The target was SepF, a bacterial cell division protein, here from Fusobacteriaceae. The site combined a helix and neighbouring strands, which offered hydrophobic side chains, with a segment near the C-terminus where leucines lay among acidic residues.

Target sequence: MNFDIVFLKPEKFEECMSIVEHIKKERIVHINLSKLDAKNSQRVLDFVSGAVYIQEAQIIQPGEQVFCSVPKGKSYFMDGKEKALKGDTELIDLRYDEEEEIKPKFG

The binder was a nanobody, with this starting sequence: EVQLVESGGGLVQPGRSLTLSCAASGSTVEGQFMGWYRQAPGKQRELVAAITPRRIKYADSVKGRFTISRDNAKNSIYLQMNSLRPEDTALYYCARIHLPLGVVLYWGQGTQVTVSS

The predicted pose of the binder on its target:
């Protein structure tokens, strides 16, 4: 029996392994970080970002401290006020710490 | 626990200047990716400026007029807005950004800037 969608609210960083296992299985993964402090929220998102990158998944933010990983090739709809924040290419460019660096290609 | 509190918004005439402040608590701004976003009525929230430990990025529409800065001692970031235009009218939000994913971890409540002749 397979789940297509999972809803997770981790209370400890160590639960990130379960989160990424669902992403690996190409499930839609809804992640609520509201039970974590700022340090562990950062750590979980850092860990999840690797899995999102490798799986070429889409990441969206449906609400405050809530993130959703959507498998490659699946469609979704989100109202317009949140779209500007998903995978903002200008924000991703800041990772390279170079003003005239070659622009990155992200999903 | 983490709070971002904006201040400094108001009503100003076109061509004037305004400085927004964002004080953080429950987390440091030092070493973090921070930014200012704005949302005009009926429009999507958009990035205005972002600051990282090494780089600053501006939206094209504000480049040369707005300056973002950070004061680690006051655990704050600022947005200096010069040569304000009516189209800069918006609710301005302070944000802590998760850069690898390009999403916002924490938002402030926002401060209103209204530029009216």
């Amino acid at each position: 029996m397979n789940f297509d969608i999972v809803f997770l609210k981790p209370e400890k960083f160590e639960e990130c392994m379960s989160i990424v296992e669902h992403i690996k299985k190409e499930r839609i993964v809804h992640i609520n970080l509201s039970k974590l402090d700022a340090k562990n929220s950062q750590r979980v998102l850092d860990f999840v970002s690797g899995a999102v990158y490798i799986q070429e998944a889409q990441i969206i933010q449906p609400g405050e401290q809530v993130f959703c990983s959507v498998p490659k090739g699946k469609s979704y709809f989100m109202d317009g006020k949140e779209k500007a924040l998903k995978g903002d290419t200008e924000l991703i460019d800041l990772r390279y710490d170079e003003e005239e660096e070659i622009k990155p290609k992200f999903g | 626990e983490v709070q971002l509190v904006e201040s400094g918004g108001g009503l100003v005439q076109p061509g004037r200047s305004l400085t927004l402040s964002c004080a953080a608590s429950g987390s440091t701004v030092e070493g973090q990716f921070m930014g200012w976003y704005r949302q005009a009525p009926g429009k999507q929230r958009e990035l205005v400026a972002a600051i990282t430990p090494r780089r600053i990025k501006y939206a094209d529409s504000v480049k040369g007029r707005f300056t973002i800065s950070r004061d680690n001692a006051k655990n704050s970031i600022y947005l200096q807005m010069n040569s304000l235009r009516p189209e800069d009218t918006a609710l301005y939000y302070c944000a802590r950004i998760h850069l690898p994913l390009g999403v916002v971890l924490y938002w402030g409540q926002g401060t209103q800037v209204t530029v009216s002749s």

None of these binders was made or tested, so every structure and outcome is a computed prediction. Numbering runs sequentially along each chain and follows no antibody scheme.

At the start, the binder's CDR3 loop laid Leu101, Val103 and Leu105 on the hydrophobic patch around target Leu45 and Phe67, while CDR2 met the acidic segment around target Leu94. Each trial mutated the incumbent, the best design so far, and was compared with it. Mutations were carried forward only when the variant ranked higher.

## Trial 1: Positions 55, 57 and 99

Arg55 to Lys and Lys57 to Tyr in CDR2, with Leu99 to Arg in CDR3, ranked worse. All three original side chains had rested against target Leu94, and Lys57 had formed a salt bridge with target Asp93. The variant could not be placed reliably, but losing that charge pair while putting a charge among leucines was a plausible cost.

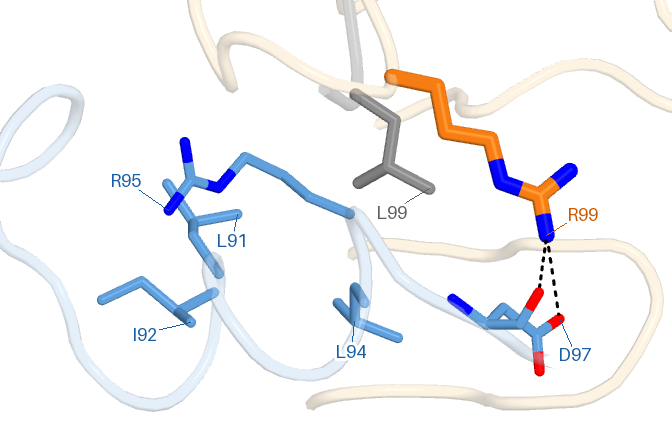
Binder Leu99 to Arg, with the old side chain gray, the new one orange, and target residues including Leu91, Leu94 and Arg95 blue. The close-ups each come from a single predicted structure, whose polar contacts are dashed; the text goes by what most predictions agree on, which may be fewer bonds.

## Trial 2: Positions 57 and 99

Lys57 to Tyr and Leu99 to Arg also ranked lower as a pair, again without a dependable pose. The mutation at binder position 55 was therefore unnecessary for a decline, although the other two could not be separated.

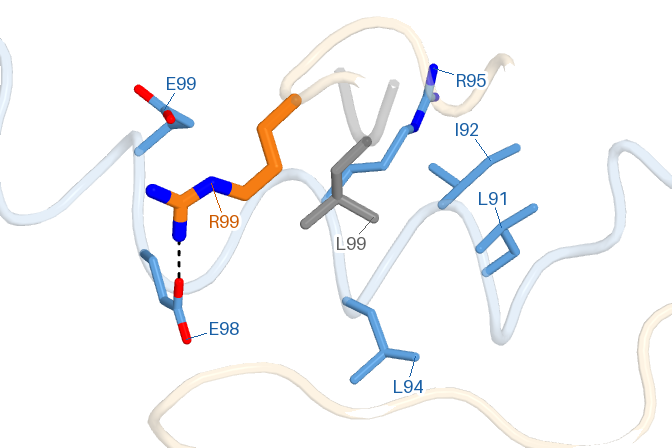
Binder Leu99 to Arg beside target Leu91, Ile92, Leu94 and Arg95.

## Trial 3: Positions 54, 55 and 98

A variant combining Arg54 to Tyr, Arg55 to Asn and His98 to Trp ranked worse. In CDR3, His98 had touched target Leu45 and hydrogen-bonded to target Asp46. The new contacts were uncertain. Tryptophan may have been too bulky there, and CDR2 also gave up two positive charges near target Asp97.

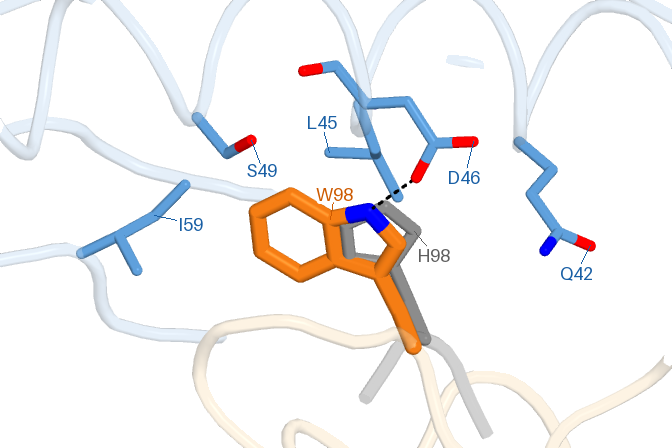
Binder His98 to Trp near target Gln42, Leu45 and Asp46.

## Trial 4: Position 102

Gly102 to Leu, in CDR3, ranked better and became the incumbent. Glycine, lacking a side chain, had only grazed the target, whereas leucine packed against target Leu91, Ile92 and Arg95. Covering this largely hydrophobic surface probably explained the gain. Elsewhere, the binder's framework picked up contacts with target Lys86, while binder His98 lost its hydrogen bond to the backbone of target Asp46.

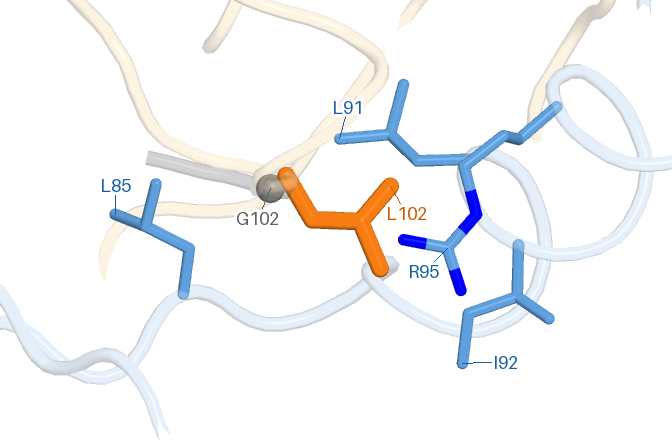
Binder Gly102 to Leu among target Leu85, Leu91, Ile92 and Arg95.

## Trial 5: Positions 50, 54 and 55

Three CDR2 mutations, Ala50 to Leu, Arg54 to Gln and Arg55 to Lys, together ranked lower. The arginines had formed salt bridges with target Glu101 and Asp97, respectively, and Ala50 had sat at the edge of target Leu91 and Leu94. No trustworthy pose emerged, leaving lost charge and crowding as possible causes.

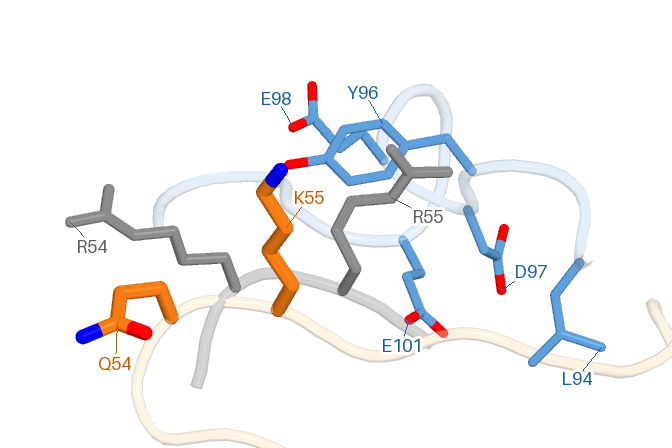
Binder Arg54 to Gln and Arg55 to Lys near target Leu94, Asp97 and Glu101.

## Trial 6: Position 96

Mutating Arg96 to Ala, at the base of CDR3, made the design rank worse. Arginine had hydrogen-bonded to target Gln42, while alanine made no lasting contact. Reaching the target helix from here seemed to require a long polar side chain.

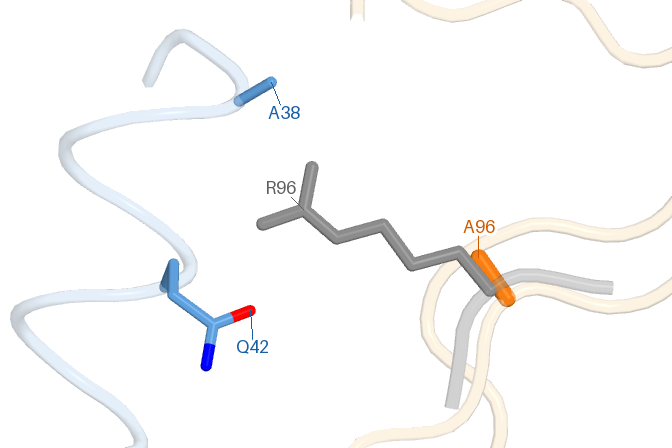
Binder Arg96 to Ala with target Ala38 and Gln42.

## Trial 7: Positions 101 and 104

With Leu101 to Phe and Val104 to Ala in CDR3, the design ranked far worse. Leu101 had nestled among target Leu45, Ser49, Val52 and Ile59, and Val104 had bonded through its backbone to target Gln61. Alanine could in principle keep that bond, so a poorly fitting aromatic ring was the likelier cause, but no reliable pose supported this inference.

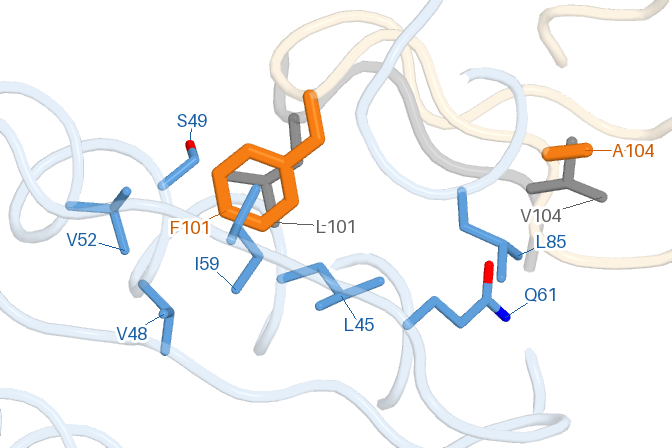
Binder Leu101 to Phe and Val104 to Ala with target Leu45, Val52, Ile59 and Gln61.

## Trial 8: Position 100

Pro100 to Gln, in CDR3, ranked lower. The proline's backbone had hydrogen-bonded to target Arg95, and the variant's placement was uncertain. A polar side chain may have suited this spot poorly, though the contacts did not settle the question.

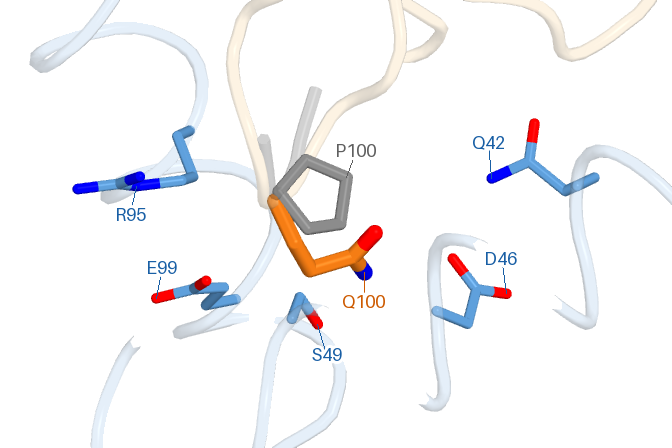
Binder Pro100 to Gln near target Asp46, Ser49 and Arg95.

## Trial 9: Positions 33 and 99

Pairing Phe33 to Leu in CDR1 with Leu99 to Arg gave a design that ranked worse. Leu33 reached target Leu94, where phenylalanine had made no steady contact. Arg99 traded packing on target Leu94 and Glu98 for hydrogen bonds to the target backbone and a salt bridge with target Asp97. Meanwhile, binder Thr52 and Arg54 lost their bonds to target Glu98 and Glu101. The new polar contacts apparently did not repay these losses.

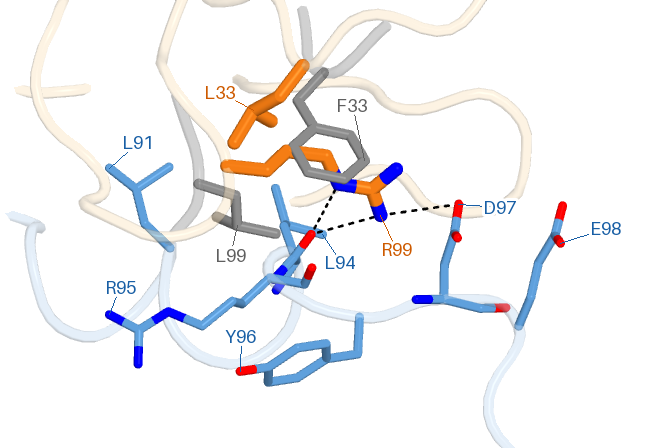
Binder Phe33 to Leu and Leu99 to Arg around target Leu94, Arg95 and Asp97.

## Trial 10: Position 103

The CDR3 mutation Val103 to His ranked far lower. Valine had lain against target Phe67, and the variant had no credible pose. A larger, polar ring probably fitted badly on this hydrophobic part of the strand.

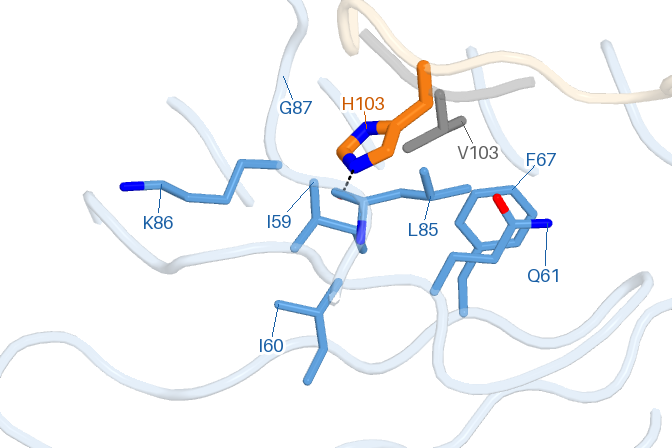
Binder Val103 to His beside target Ile59, Gln61 and Phe67.

## Trial 11: Positions 54 and 105

Together, Arg54 to Gly and Leu105 to Ser ranked far worse. Arg54 had paired with target Glu101, and Leu105 had covered target Leu45 and Phe67. The new arrangement was unresolved, but glycine carries no charge and serine offers little hydrophobic surface, so either could have contributed.

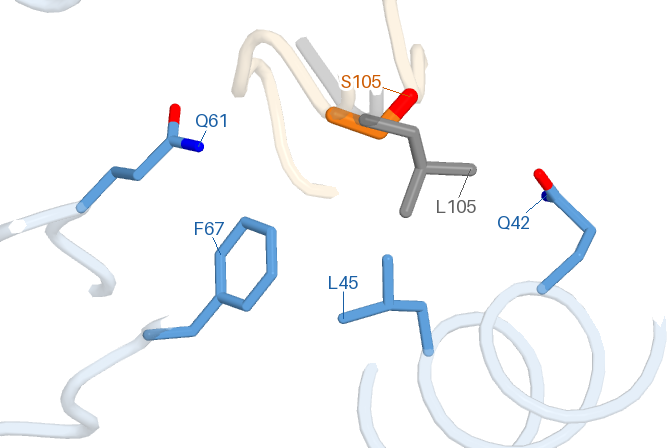
Binder Leu105 to Ser near target Gln42, Leu45 and Phe67.

## Trial 12: Positions 32 and 55

Gln32 to Arg in CDR1, with Arg55 to Lys, ranked higher, and both were kept. Arg32 only brushed target Gln42, as glutamine had. Lys55 preserved the salt bridge to target Asp97 but lost the packing on target Leu94. The contacts did not readily explain the gain, though extra positive charge may have suited the acidic site.

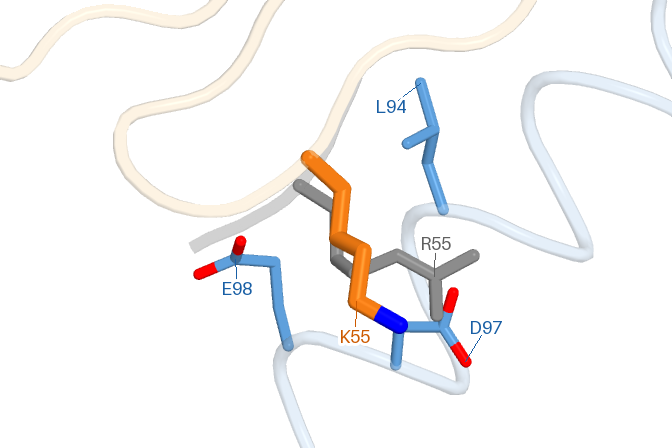
Binder Arg55 to Lys with target Leu94, Asp97 and Glu98.

## Trial 13: Position 105

Changing Leu105 to Met produced a new incumbent by ranking better. The side chain stayed on target Leu45 but exchanged target Phe67 for Ser41 and Gln42 on the helix. Flexible and, unlike serine, hydrophobic, methionine may have followed this surface more closely. Binder Tyr37 also gained a hydrogen bond to target Asp88, while binder Thr52 lost one to target Glu98.

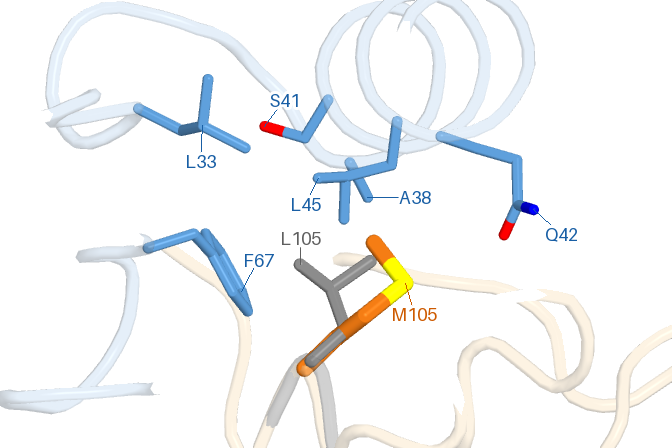
Binder Leu105 to Met among target Ser41, Gln42, Leu45 and Phe67.

## Trial 14: Positions 33, 100 and 104

The combination of Phe33 to Leu, Pro100 to Leu and Val104 to Tyr ranked higher and was carried forward. Tyr104 retained the backbone bond to target Gln61, added packing on target Leu85 and Asp88, and hydrogen-bonded to that aspartate, as a ring bearing a hydroxyl can. Leu100 rested on target Ser49 in place of proline's bond to target Arg95, and Leu33 merely skimmed target Leu94. Tyrosine offered an appealing explanation, but none of the three was tried alone.

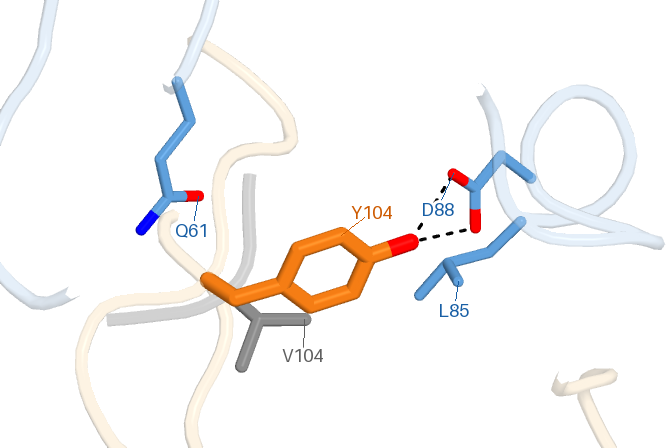
Binder Val104 to Tyr beside target Gln61, Leu85 and Asp88.

## Trial 15: Position 30

Glu30 to Met, in CDR1, ranked about the same, so the incumbent stayed. Neither side chain contacted the target consistently, which probably explained the indifference.

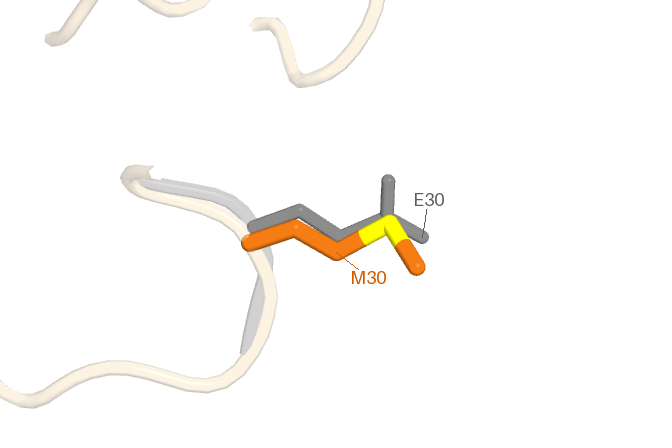
Binder Glu30 to Met, with no target residue near enough to draw.

## Trial 16: Position 106

After Tyr106 to Asp, at the end of CDR3, the design ranked far lower. Tyrosine had leaned on target Ala38, and the variant could not be positioned with confidence. A short, charged side chain was presumably a poor partner for alanine's methyl group.

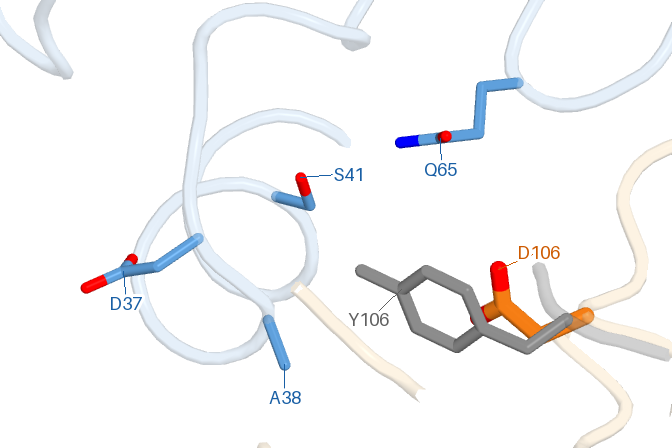
Binder Tyr106 to Asp, laid onto the earlier design's pose, near target Asp37, Ala38 and Gln65.

## Trial 17: Positions 31, 56 and 106

Gly31 to Ala in CDR1, Ile56 to Thr in CDR2 and Tyr106 to Phe jointly ranked worse. Binder position 31 still made no steady contact, position 56 still grazed target Leu94, and phenylalanine kept the packing on target Ala38. Binder Gln44 stopped packing against target Lys86, but the contacts gave no clear cause.

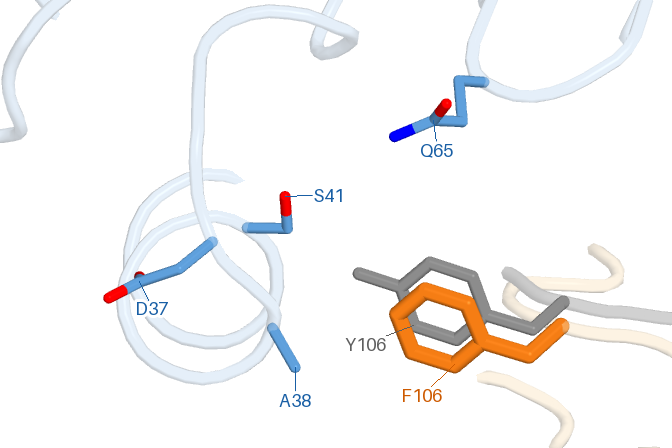
Binder Tyr106 to Phe near target Asp37, Ala38 and Gln65.

## What the predictions favored

The best design came from trial 14 and ranked far better than the start, with moderate confidence in its predicted interface. It carried Gln32 to Arg, Phe33 to Leu, Arg55 to Lys, Pro100 to Leu, Gly102 to Leu, Val104 to Tyr and Leu105 to Met.

Final sequence: EVQLVESGGGLVQPGRSLTLSCAASGSTVEGRLMGWYRQAPGKQRELVAAITPRKIKYADSVKGRFTISRDNAKNSIYLQMNSLRPEDTALYYCARIHLLLLVYMYWGQGTQVTVSS

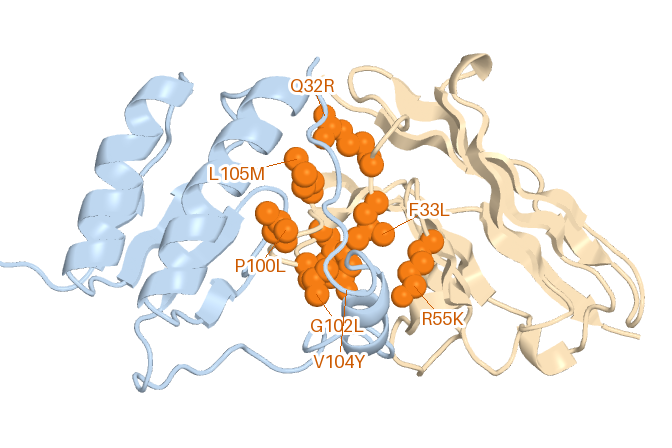
The final complex, with the target pale blue, the binder pale orange, and side chains that differ from the start as orange spheres.

The predictions favored a largely hydrophobic CDR3 as the core of the interface: Leu101 and Met105 around target Leu45, Val103 on target Ile59 and Phe67, and Leu102 on target Leu91 and Ile92. Of the retained mutations, only those at 102 and 105 were shown to help alone. The best model also placed binder Leu100 on target Ser49, Tyr104 on target Leu85 and Asp88, and Tyr106 on target Ala38.

Around that core, the models favored hydrogen bonds from binder Arg96 and His98 to target Gln42 and Asp46, and positive side chains at binder positions 54, 55 and 57 facing the acidic segment. Framework residues 44 to 47, never mutated, met the target loop around Lys86.

The predictions argued against histidine at binder position 103, aspartate at 106, glutamine at 100 and alanine at 96. Larger rings at 98 and 101, arginine at 99, serine at 105 and loss of CDR2 charge also looked unfavorable, though each was tried only alongside other mutations.